Recognition of a bacterial four-helix bundle protein by a minibinder

A helical surface poses a problem of both shape and solvation. A partner must fit among rows of projecting side chains, covering nonpolar atoms while compensating any polar groups that it strips of water. Here the target was a bacterial four-helix bundle protein, possibly one domain of a longer chain, and the partner was a 73-residue minibinder. All structures and binding effects were computed, not measured.

Target sequence: MTSQIRRACVSIPANIAEGCGRDGNAELSRFLQIALGSATELEYHVLLARDLDMLTAKDHDWLNSQIDEITKMLISLIQKIRQS

Starting binder: MKEIIKLLPKILKNLAYPLAKISDSIEAKIYEEGDYFYFVFYEDDEDEKIKFELEIDVNNPNKAKYKIEIKKN

The two are predicted to dock like this:
Amino acid sequence: MTSQIRRACVSIPANIAEGCGRDGNAELSRFLQIALGSATELEYHVLLARDLDMLTAKDHDWLNSQIDEITKMLISLIQKIRQS
Amino acid sequence: MKEIIKLLPKILKNLAYPLAKISDSIEAKIYEEGDYFYFVFYEDDEDEKIKFELEIDVNNPNKAKYKIEIKKN
């Protein structure tokens, strides 16, 4: 479980960096969608960690709030790129 | 492209700072030097260590560099 959180945590910035290094908006959008999927995966693992008493409810709520902001930013970016 | 550049530091701060606060085994740092933005993530687990380092040139984000190392104990 910790390994899954850790891998999701680095997958988000890694996929953003891959998208930035690619040519064209289509590739950027594709890697941002992968990063969005990793953020969703992280959200699930953080919830599971709370249910297994590895995180307090307070820490889960705070972390989940931060992940939710990341998700909203990624969705907004993807939509803007598709409208271009 | 400019919107993505402006959002990357916030995205990484929203990810790194909470995780570093709730786990003693996680160390995450974000810092800026000139036109470069750096994200560094270290995690030390009983079974393995992970190092992730990201370097972004704010003026040339398509040349972003990252490195992942996984080392077993």

Every change was made in the binder, and each step was judged against the current lead, the best design up to that point.

Step 1. L7D in the helix and A64Y in a loop were applied to the starting design, which had no reliable docked position from which to read contacts. Predicted binding was weaker, and both changes were dropped. The variant could not be placed reliably either, leaving the result unexplained.

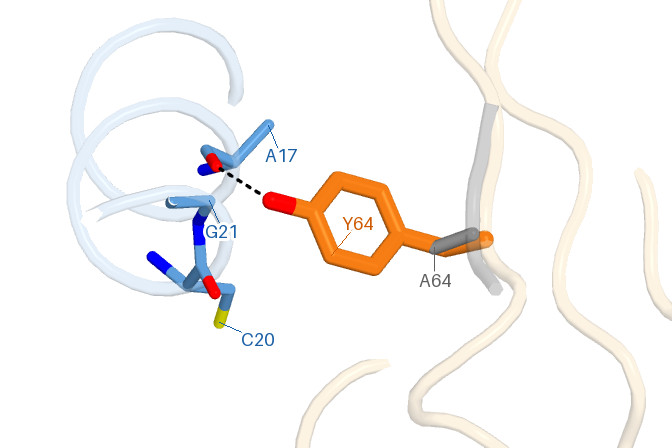
A64Y near target Ala17, Cys20 and Gly21, with the old binder overlaid on the new pose (old side chain gray, new orange, target blue). The close-ups each come from a single predicted structure, whose polar contacts are dashed; the text counts only contacts that most of the models share.

Step 2. L12M and K21L altered two helix residues of the starting design, again without known partners. The pair underperformed in silico and was set aside. No dependable binding mode emerged to suggest why.

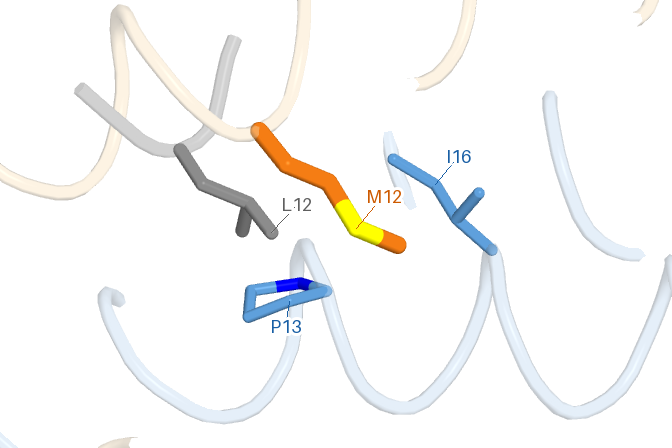
L12M beside target Pro13 and Ile16.

Step 3. L19F and P61F put aromatic rings at helix and loop positions whose contacts were still undefined. Predicted binding was stronger, and this variant became the current lead. The complex now had a defined geometry: Phe19 lay among target Ile5, Cys9, Leu42, Val46 and Leu63, while Phe61 met target Cys20. Burying a large ring in that nonpolar patch plausibly anchored the helix, although the two changes were not tested separately.

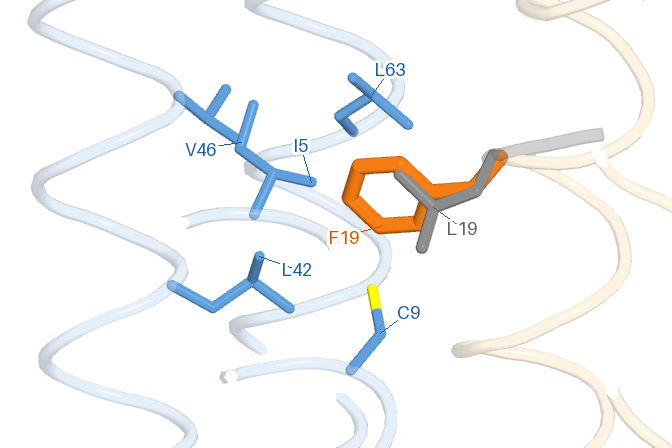
L19F among target Ile5, Cys9, Leu42, Val46 and Leu63.

Step 4. N14R replaced an asparagine resting on target Ile70, and Y17P a tyrosine with no consistent partner. The combination was predicted to be severely damaging and was rejected. The binder no longer docked reliably, probably because proline, lacking a backbone amide hydrogen, disturbed the helix.

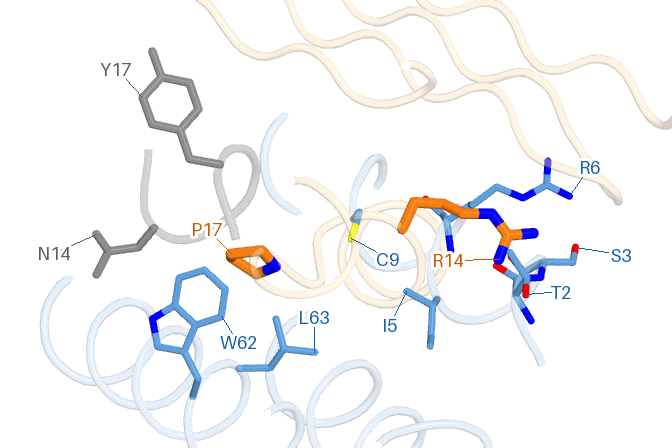
N14R and Y17P overlaid on the earlier pose, with target residues including Ile5, Arg6, Trp62 and Leu63.

Step 5. N14R was tried with P18V and E43I. Binder Asn14 had touched target Ile70, Pro18 had rested on target Trp62 and Gln66, and Glu43 had formed a salt bridge with target Arg6. The variant outperformed the current lead in silico, and all three changes were kept. Arg14 hydrogen-bonded to target Gln66 and lay along Glu69 and Ile70; Val18 met target Leu63, Gln66 and Ile67; Ile43 touched target Met1 and Arg6. Removing a proline may have regularized the helix, whose contacts shifted along its length. The result also pointed to Y17P as the likelier liability in step 4.

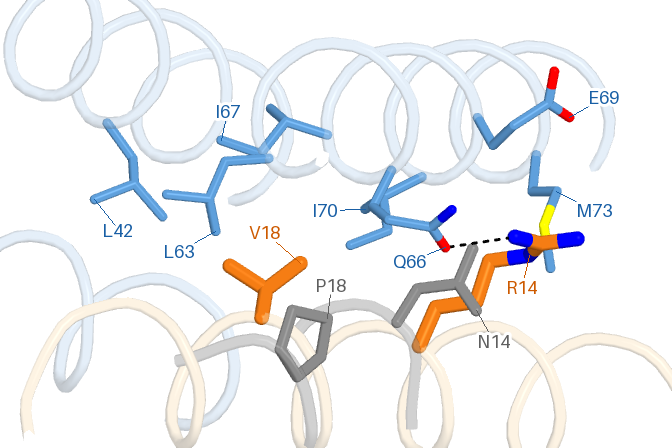
P18V and N14R facing target Leu63, Gln66, Ile67, Glu69 and Ile70.

Step 6. D45Y and E48Y replaced sheet carboxylates paired with target Arg6, while Y66K replaced a tyrosine that covered target Ala17 and hydrogen-bonded to Glu18. Predicted binding was much weaker, so the current lead stood. Neither new tyrosine held a steady contact, though Lys66 formed a salt bridge with target Glu18. That pairing apparently could not offset the loss of charge complementarity around Arg6.

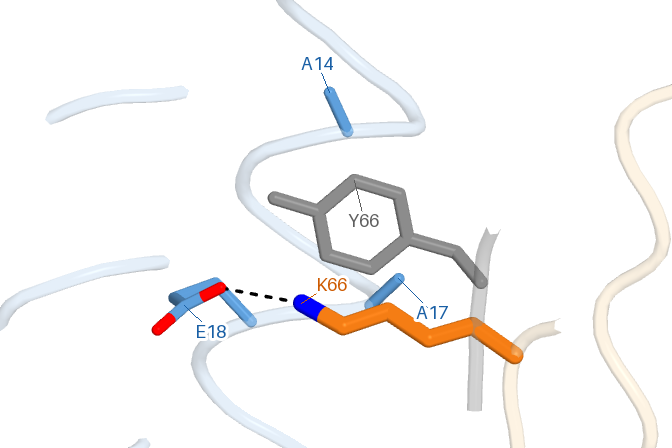
Y66K beside target Ala14, Ala17 and Glu18.

Step 7. F39I removed a sheet ring from target Pro13, and N62Y enlarged a loop residue that grazed the target from Cys20 to Asp23. This variant underperformed badly in silico and was discarded. Tyr62 reached target Asp23 and Gly24 and hydrogen-bonded to Asn25, but Ile39 found no lasting partner, and binder Asp47 lost its salt bridge to target Arg6. Uncovering Pro13 was a plausible cause, though the tyrosine may also have contributed.

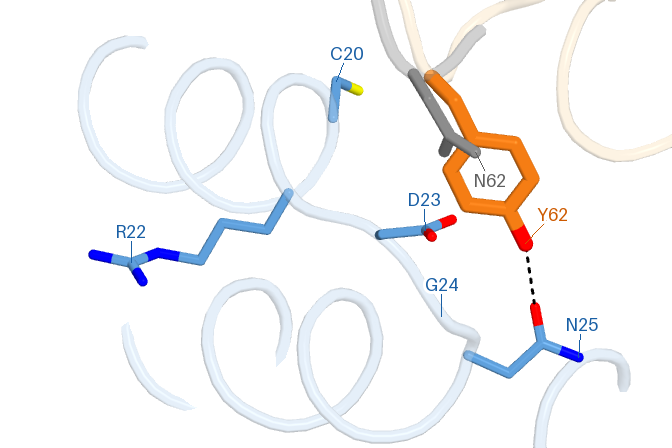
N62Y near target Cys20, Arg22, Asp23, Gly24 and Asn25.

Step 8. L15I reshaped a helix residue touching target Ile12, Pro13 and Ile70, and I22A shortened one touching target Leu42 and Leu63. Predicted binding was far weaker, and neither was retained. No reliable docking remained. Branching near the backbone at position 15, lost nonpolar bulk at 22, or both may have spoiled the fit.

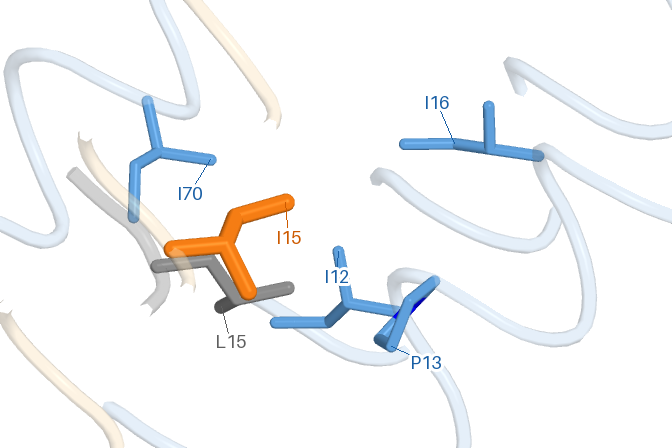
L15I among target Ile12, Pro13, Ile16 and Ile70.

Step 9. I11D and Y17V changed an isoleucine lying against target Met73 and Leu74 and a tyrosine that now skimmed target Trp62. They were predicted to be highly damaging and were dropped. The binder lost its defined position, most plausibly because a carboxylate is costly to desolvate against nonpolar side chains. Valine's modest helix propensity may have added to the cost.

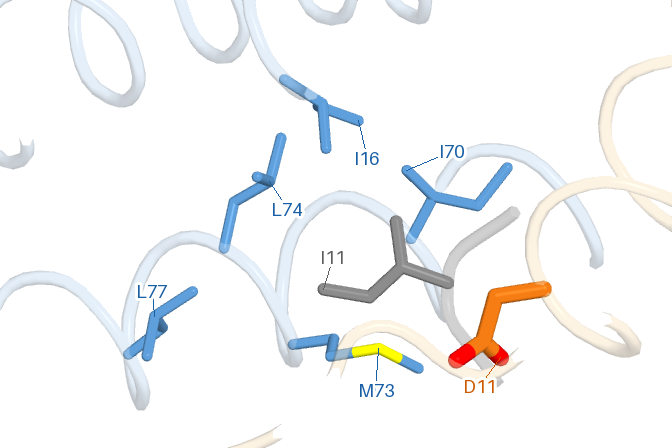
I11D facing target Ile16, Ile70, Met73, Leu74 and Leu77.

Step 10. F41L trimmed a sheet residue on target Val10 and Pro13, and N62F replaced the asparagine loosely adjoining target Cys20 to Asp23. The pair was predicted to be advantageous and entered the current lead. Leu41 kept the Val10 contact, while Phe62 lay against target Gly24 and Leu28 and made a main-chain hydrogen bond with the backbone of Cys20. Binder Phe19 also gained contact with target Ile12 and Leu42. Closer seating of the loop or helix could account for the gain.

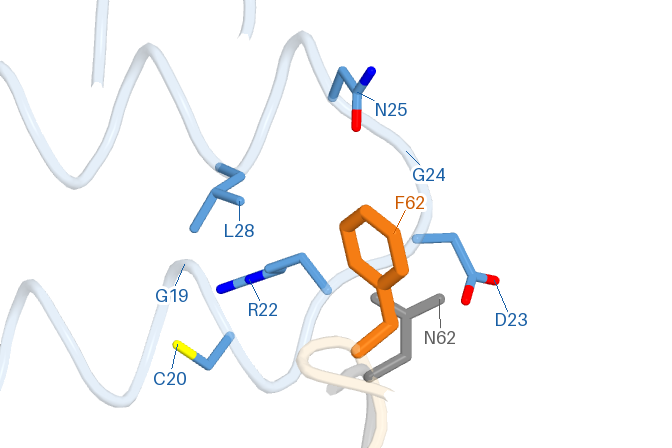
N62F near target Cys20, Gly24 and Leu28.

Step 11. Y17F removed a hydroxyl from the residue skimming target Trp62, and A64Y enlarged an alanine resting on target Cys20. Weaker predicted binding left the current lead in place. Tyr64 spread over target Ala17, Cys20 and Gly21, but binder Phe62 lost its backbone hydrogen bond and its contact with target Gly24. The added bulk probably displaced the loop, a reading consistent with step 1.

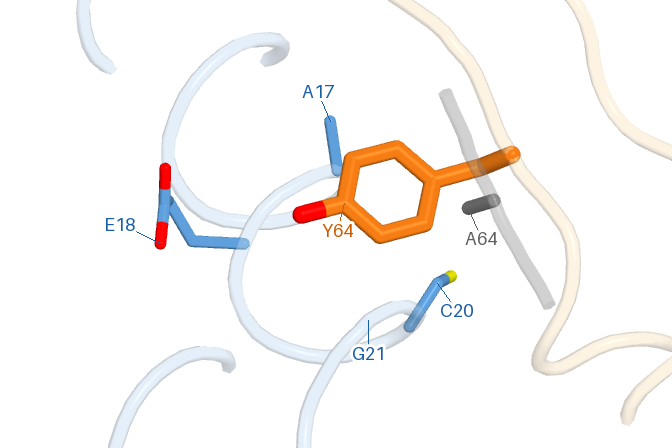
A64Y beside target Ala17, Glu18, Cys20 and Gly21.

Step 12. I56L altered a strand residue that scarcely reached target Cys20, and F62H replaced the ring on target Gly24 and Leu28. Together they outperformed the current lead in silico and were carried forward. Leu56 settled against Cys20, His62 hydrogen-bonded to the target backbone at Cys20 and Arg22, and binder Phe61 took up the Leu28 contact. A compact polar ring seemed suited to the exposed backbone at the end of a target helix, though leucine's packing may have mattered as much.

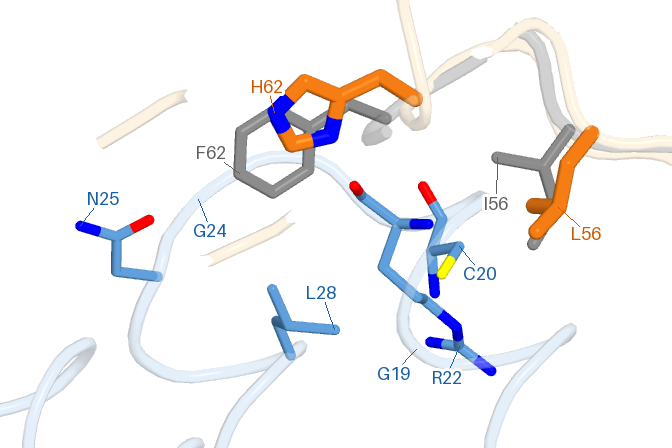
F62H and I56L near target Cys20, Arg22, Gly24 and Leu28.

Step 13. F61P removed the ring on target Cys20 and Leu28, and Y66W replaced the tyrosine on target Ala17 and Glu18. Predicted binding was essentially unchanged, and the current lead stayed. Pro61 only brushed Cys20, and the hydrogen bonds from binder positions 62 and 66 disappeared, while Trp66 extended to target Gly21. The broader indole may have balanced those losses.

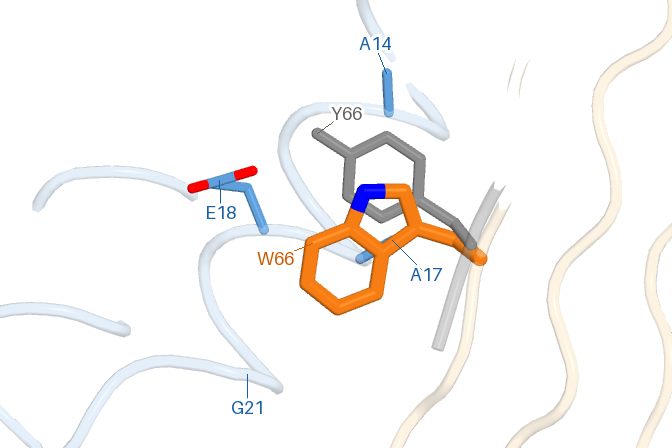
Y66W over target Ala14, Ala17, Glu18 and Gly21.

Step 14. I22L, at the residue touching target Leu42 and Leu63, accompanied the same F61P and Y66W changes. The set was predicted to be tolerated, without a gain, and was not adopted. Leu22 kept both partners, suggesting that either aliphatic isomer fitted. Pro61 again made little contact, and binder His62 lost its hydrogen bond to target Cys20.

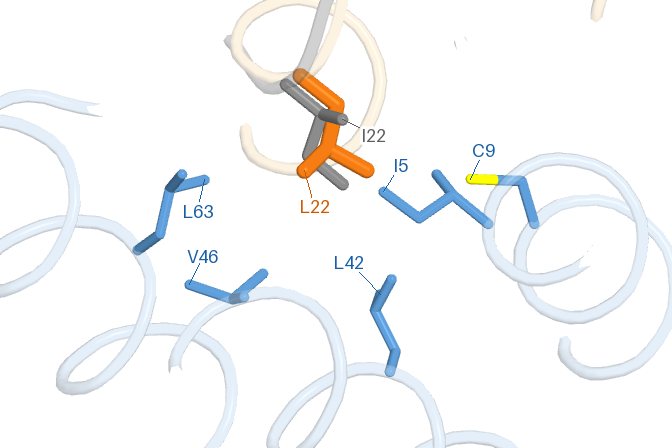
I22L among target Ile5, Cys9, Leu42, Val46 and Leu63.

Step 15. I22T introduced a hydroxyl opposite target Leu42 and Leu63, and L41M changed the leucine on target Val10. The variant underperformed in silico and was not kept. Met41 preserved its contact, but both Thr22 and binder Phe19 lost Leu42, and binder Lys21 lost a salt bridge to target Asp59. Threonine was probably too small and polar for this patch.

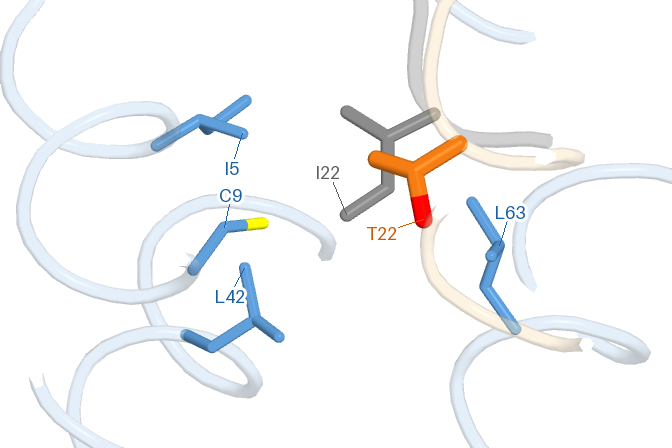
I22T near target Ile5, Cys9, Leu42 and Leu63.

Step 16. I11S and I43P replaced the helix isoleucine on target Met73 and Leu74 and the strand isoleucine on target Arg6. Predicted binding was far weaker, and both were rejected. The complex could no longer be modelled with confidence. Serine would sacrifice nonpolar contact, as aspartate would in step 9, and proline could disrupt strand pairing; either might have sufficed.

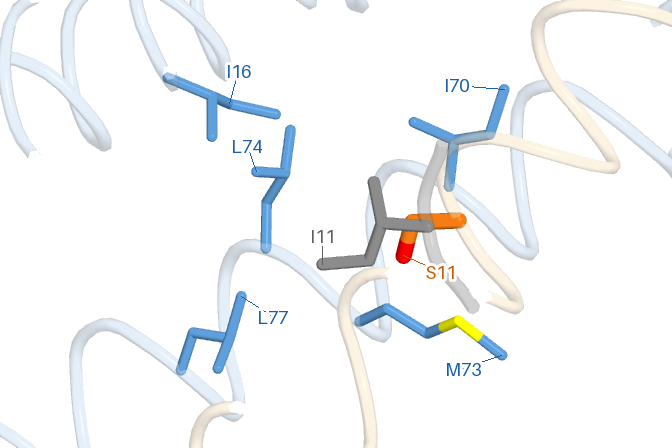
I11S facing target Ile16, Ile70, Met73, Leu74 and Leu77.

Step 17. D45T removed a charge paired with target Arg6, and F61P removed the ring on target Cys20 and Leu28. The combination was predicted to be damaging and was dropped. Thr45 touched Arg6 without a salt bridge, Pro61 made only glancing contact, and binder His62 lost its hydrogen bonds to the target backbone. The missing charge was a likely cause, although F61P here lacked any compensation from Y66W.

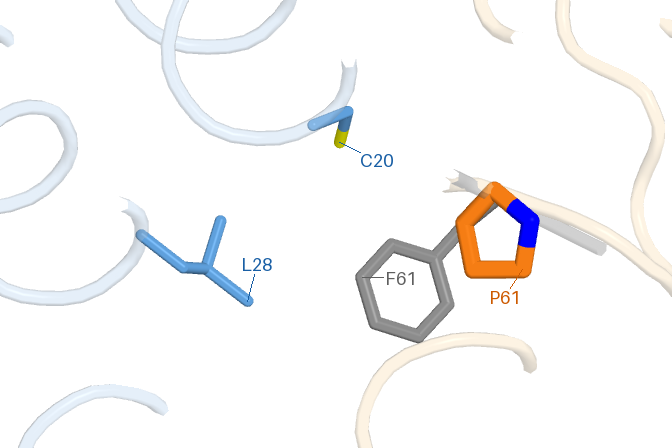
F61P beside target Cys20 and Leu28.

Step 18. L7E placed a charge at a helix position touching target Leu77, while I22L changed the isoleucine on target Leu42 and Leu63. Predicted binding stayed about level, and the current lead was retained. Both new residues kept those contacts. Position 7 probably lay near enough to the rim for glutamate's methylenes to touch Leu77 while its carboxylate stayed solvated.

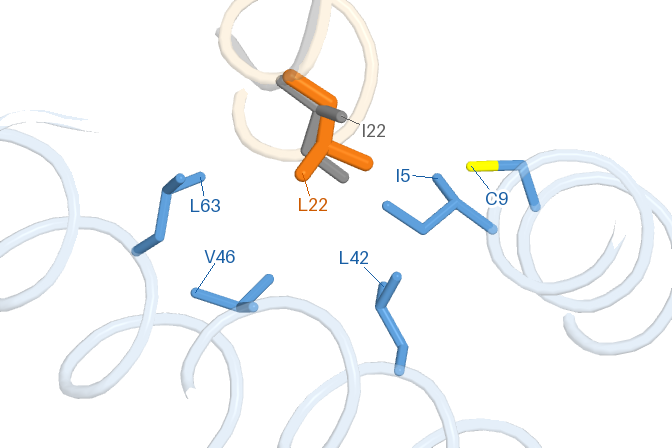
I22L with target Ile5, Cys9, Leu42, Val46 and Leu63.

The best design overall came from step 12 and carried N14R, P18V, L19F, F41L, E43I, I56L, P61F and N62H. Its predicted binding was far stronger than that of the starting design, and its interface was modelled with confidence.

Final binder: MKEIIKLLPKILKRLAYVFAKISDSIEAKIYEEGDYFYFVLYIDDEDEKIKFELELDVNNFHKAKYKIEIKKN

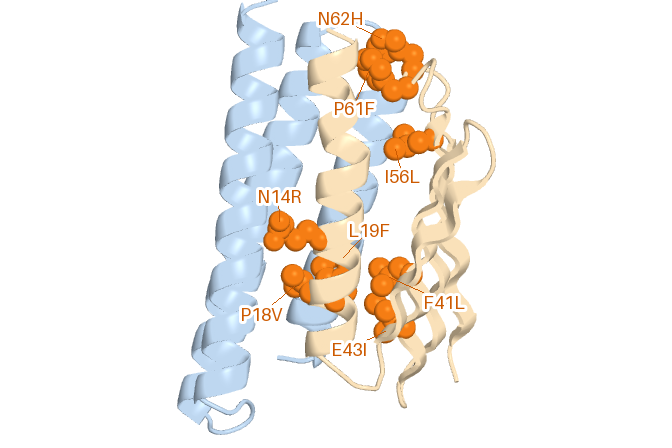
The final complex, with the target pale blue, the binder pale orange and side chains that differ from the start as orange spheres.

The predictions favored a binder helix with a continuous nonpolar face: Ile11 on target Met73 and Leu74, Leu15 on target Ile12 and Ile70, Val18 on target Ile67, aromatic Phe19 near target Cys9 and Leu42, and isoleucine or leucine at position 22 on target Leu42 and Leu63. Along its edge, binder Arg14 and Lys21 supplied polar partners for target Gln66 and Asp59.

On the binder's sheet they favored acidic residues at 45 and 48 for target Arg6, a ring at 39 over target Pro13, and an aromatic residue at 66 over target Ala17. Around target Cys20, the preferred arrangement combined nonpolar Leu56 and Phe61, hydrogen-bonding His62 and small Ala64.

Because changes were made in groups, these individual preferences remain inferences. The predictions argued against polar residues at binder position 11, small ones at 22, bulk at 64, proline at 17 or 43, and removal of the carboxylates at 45 and 48.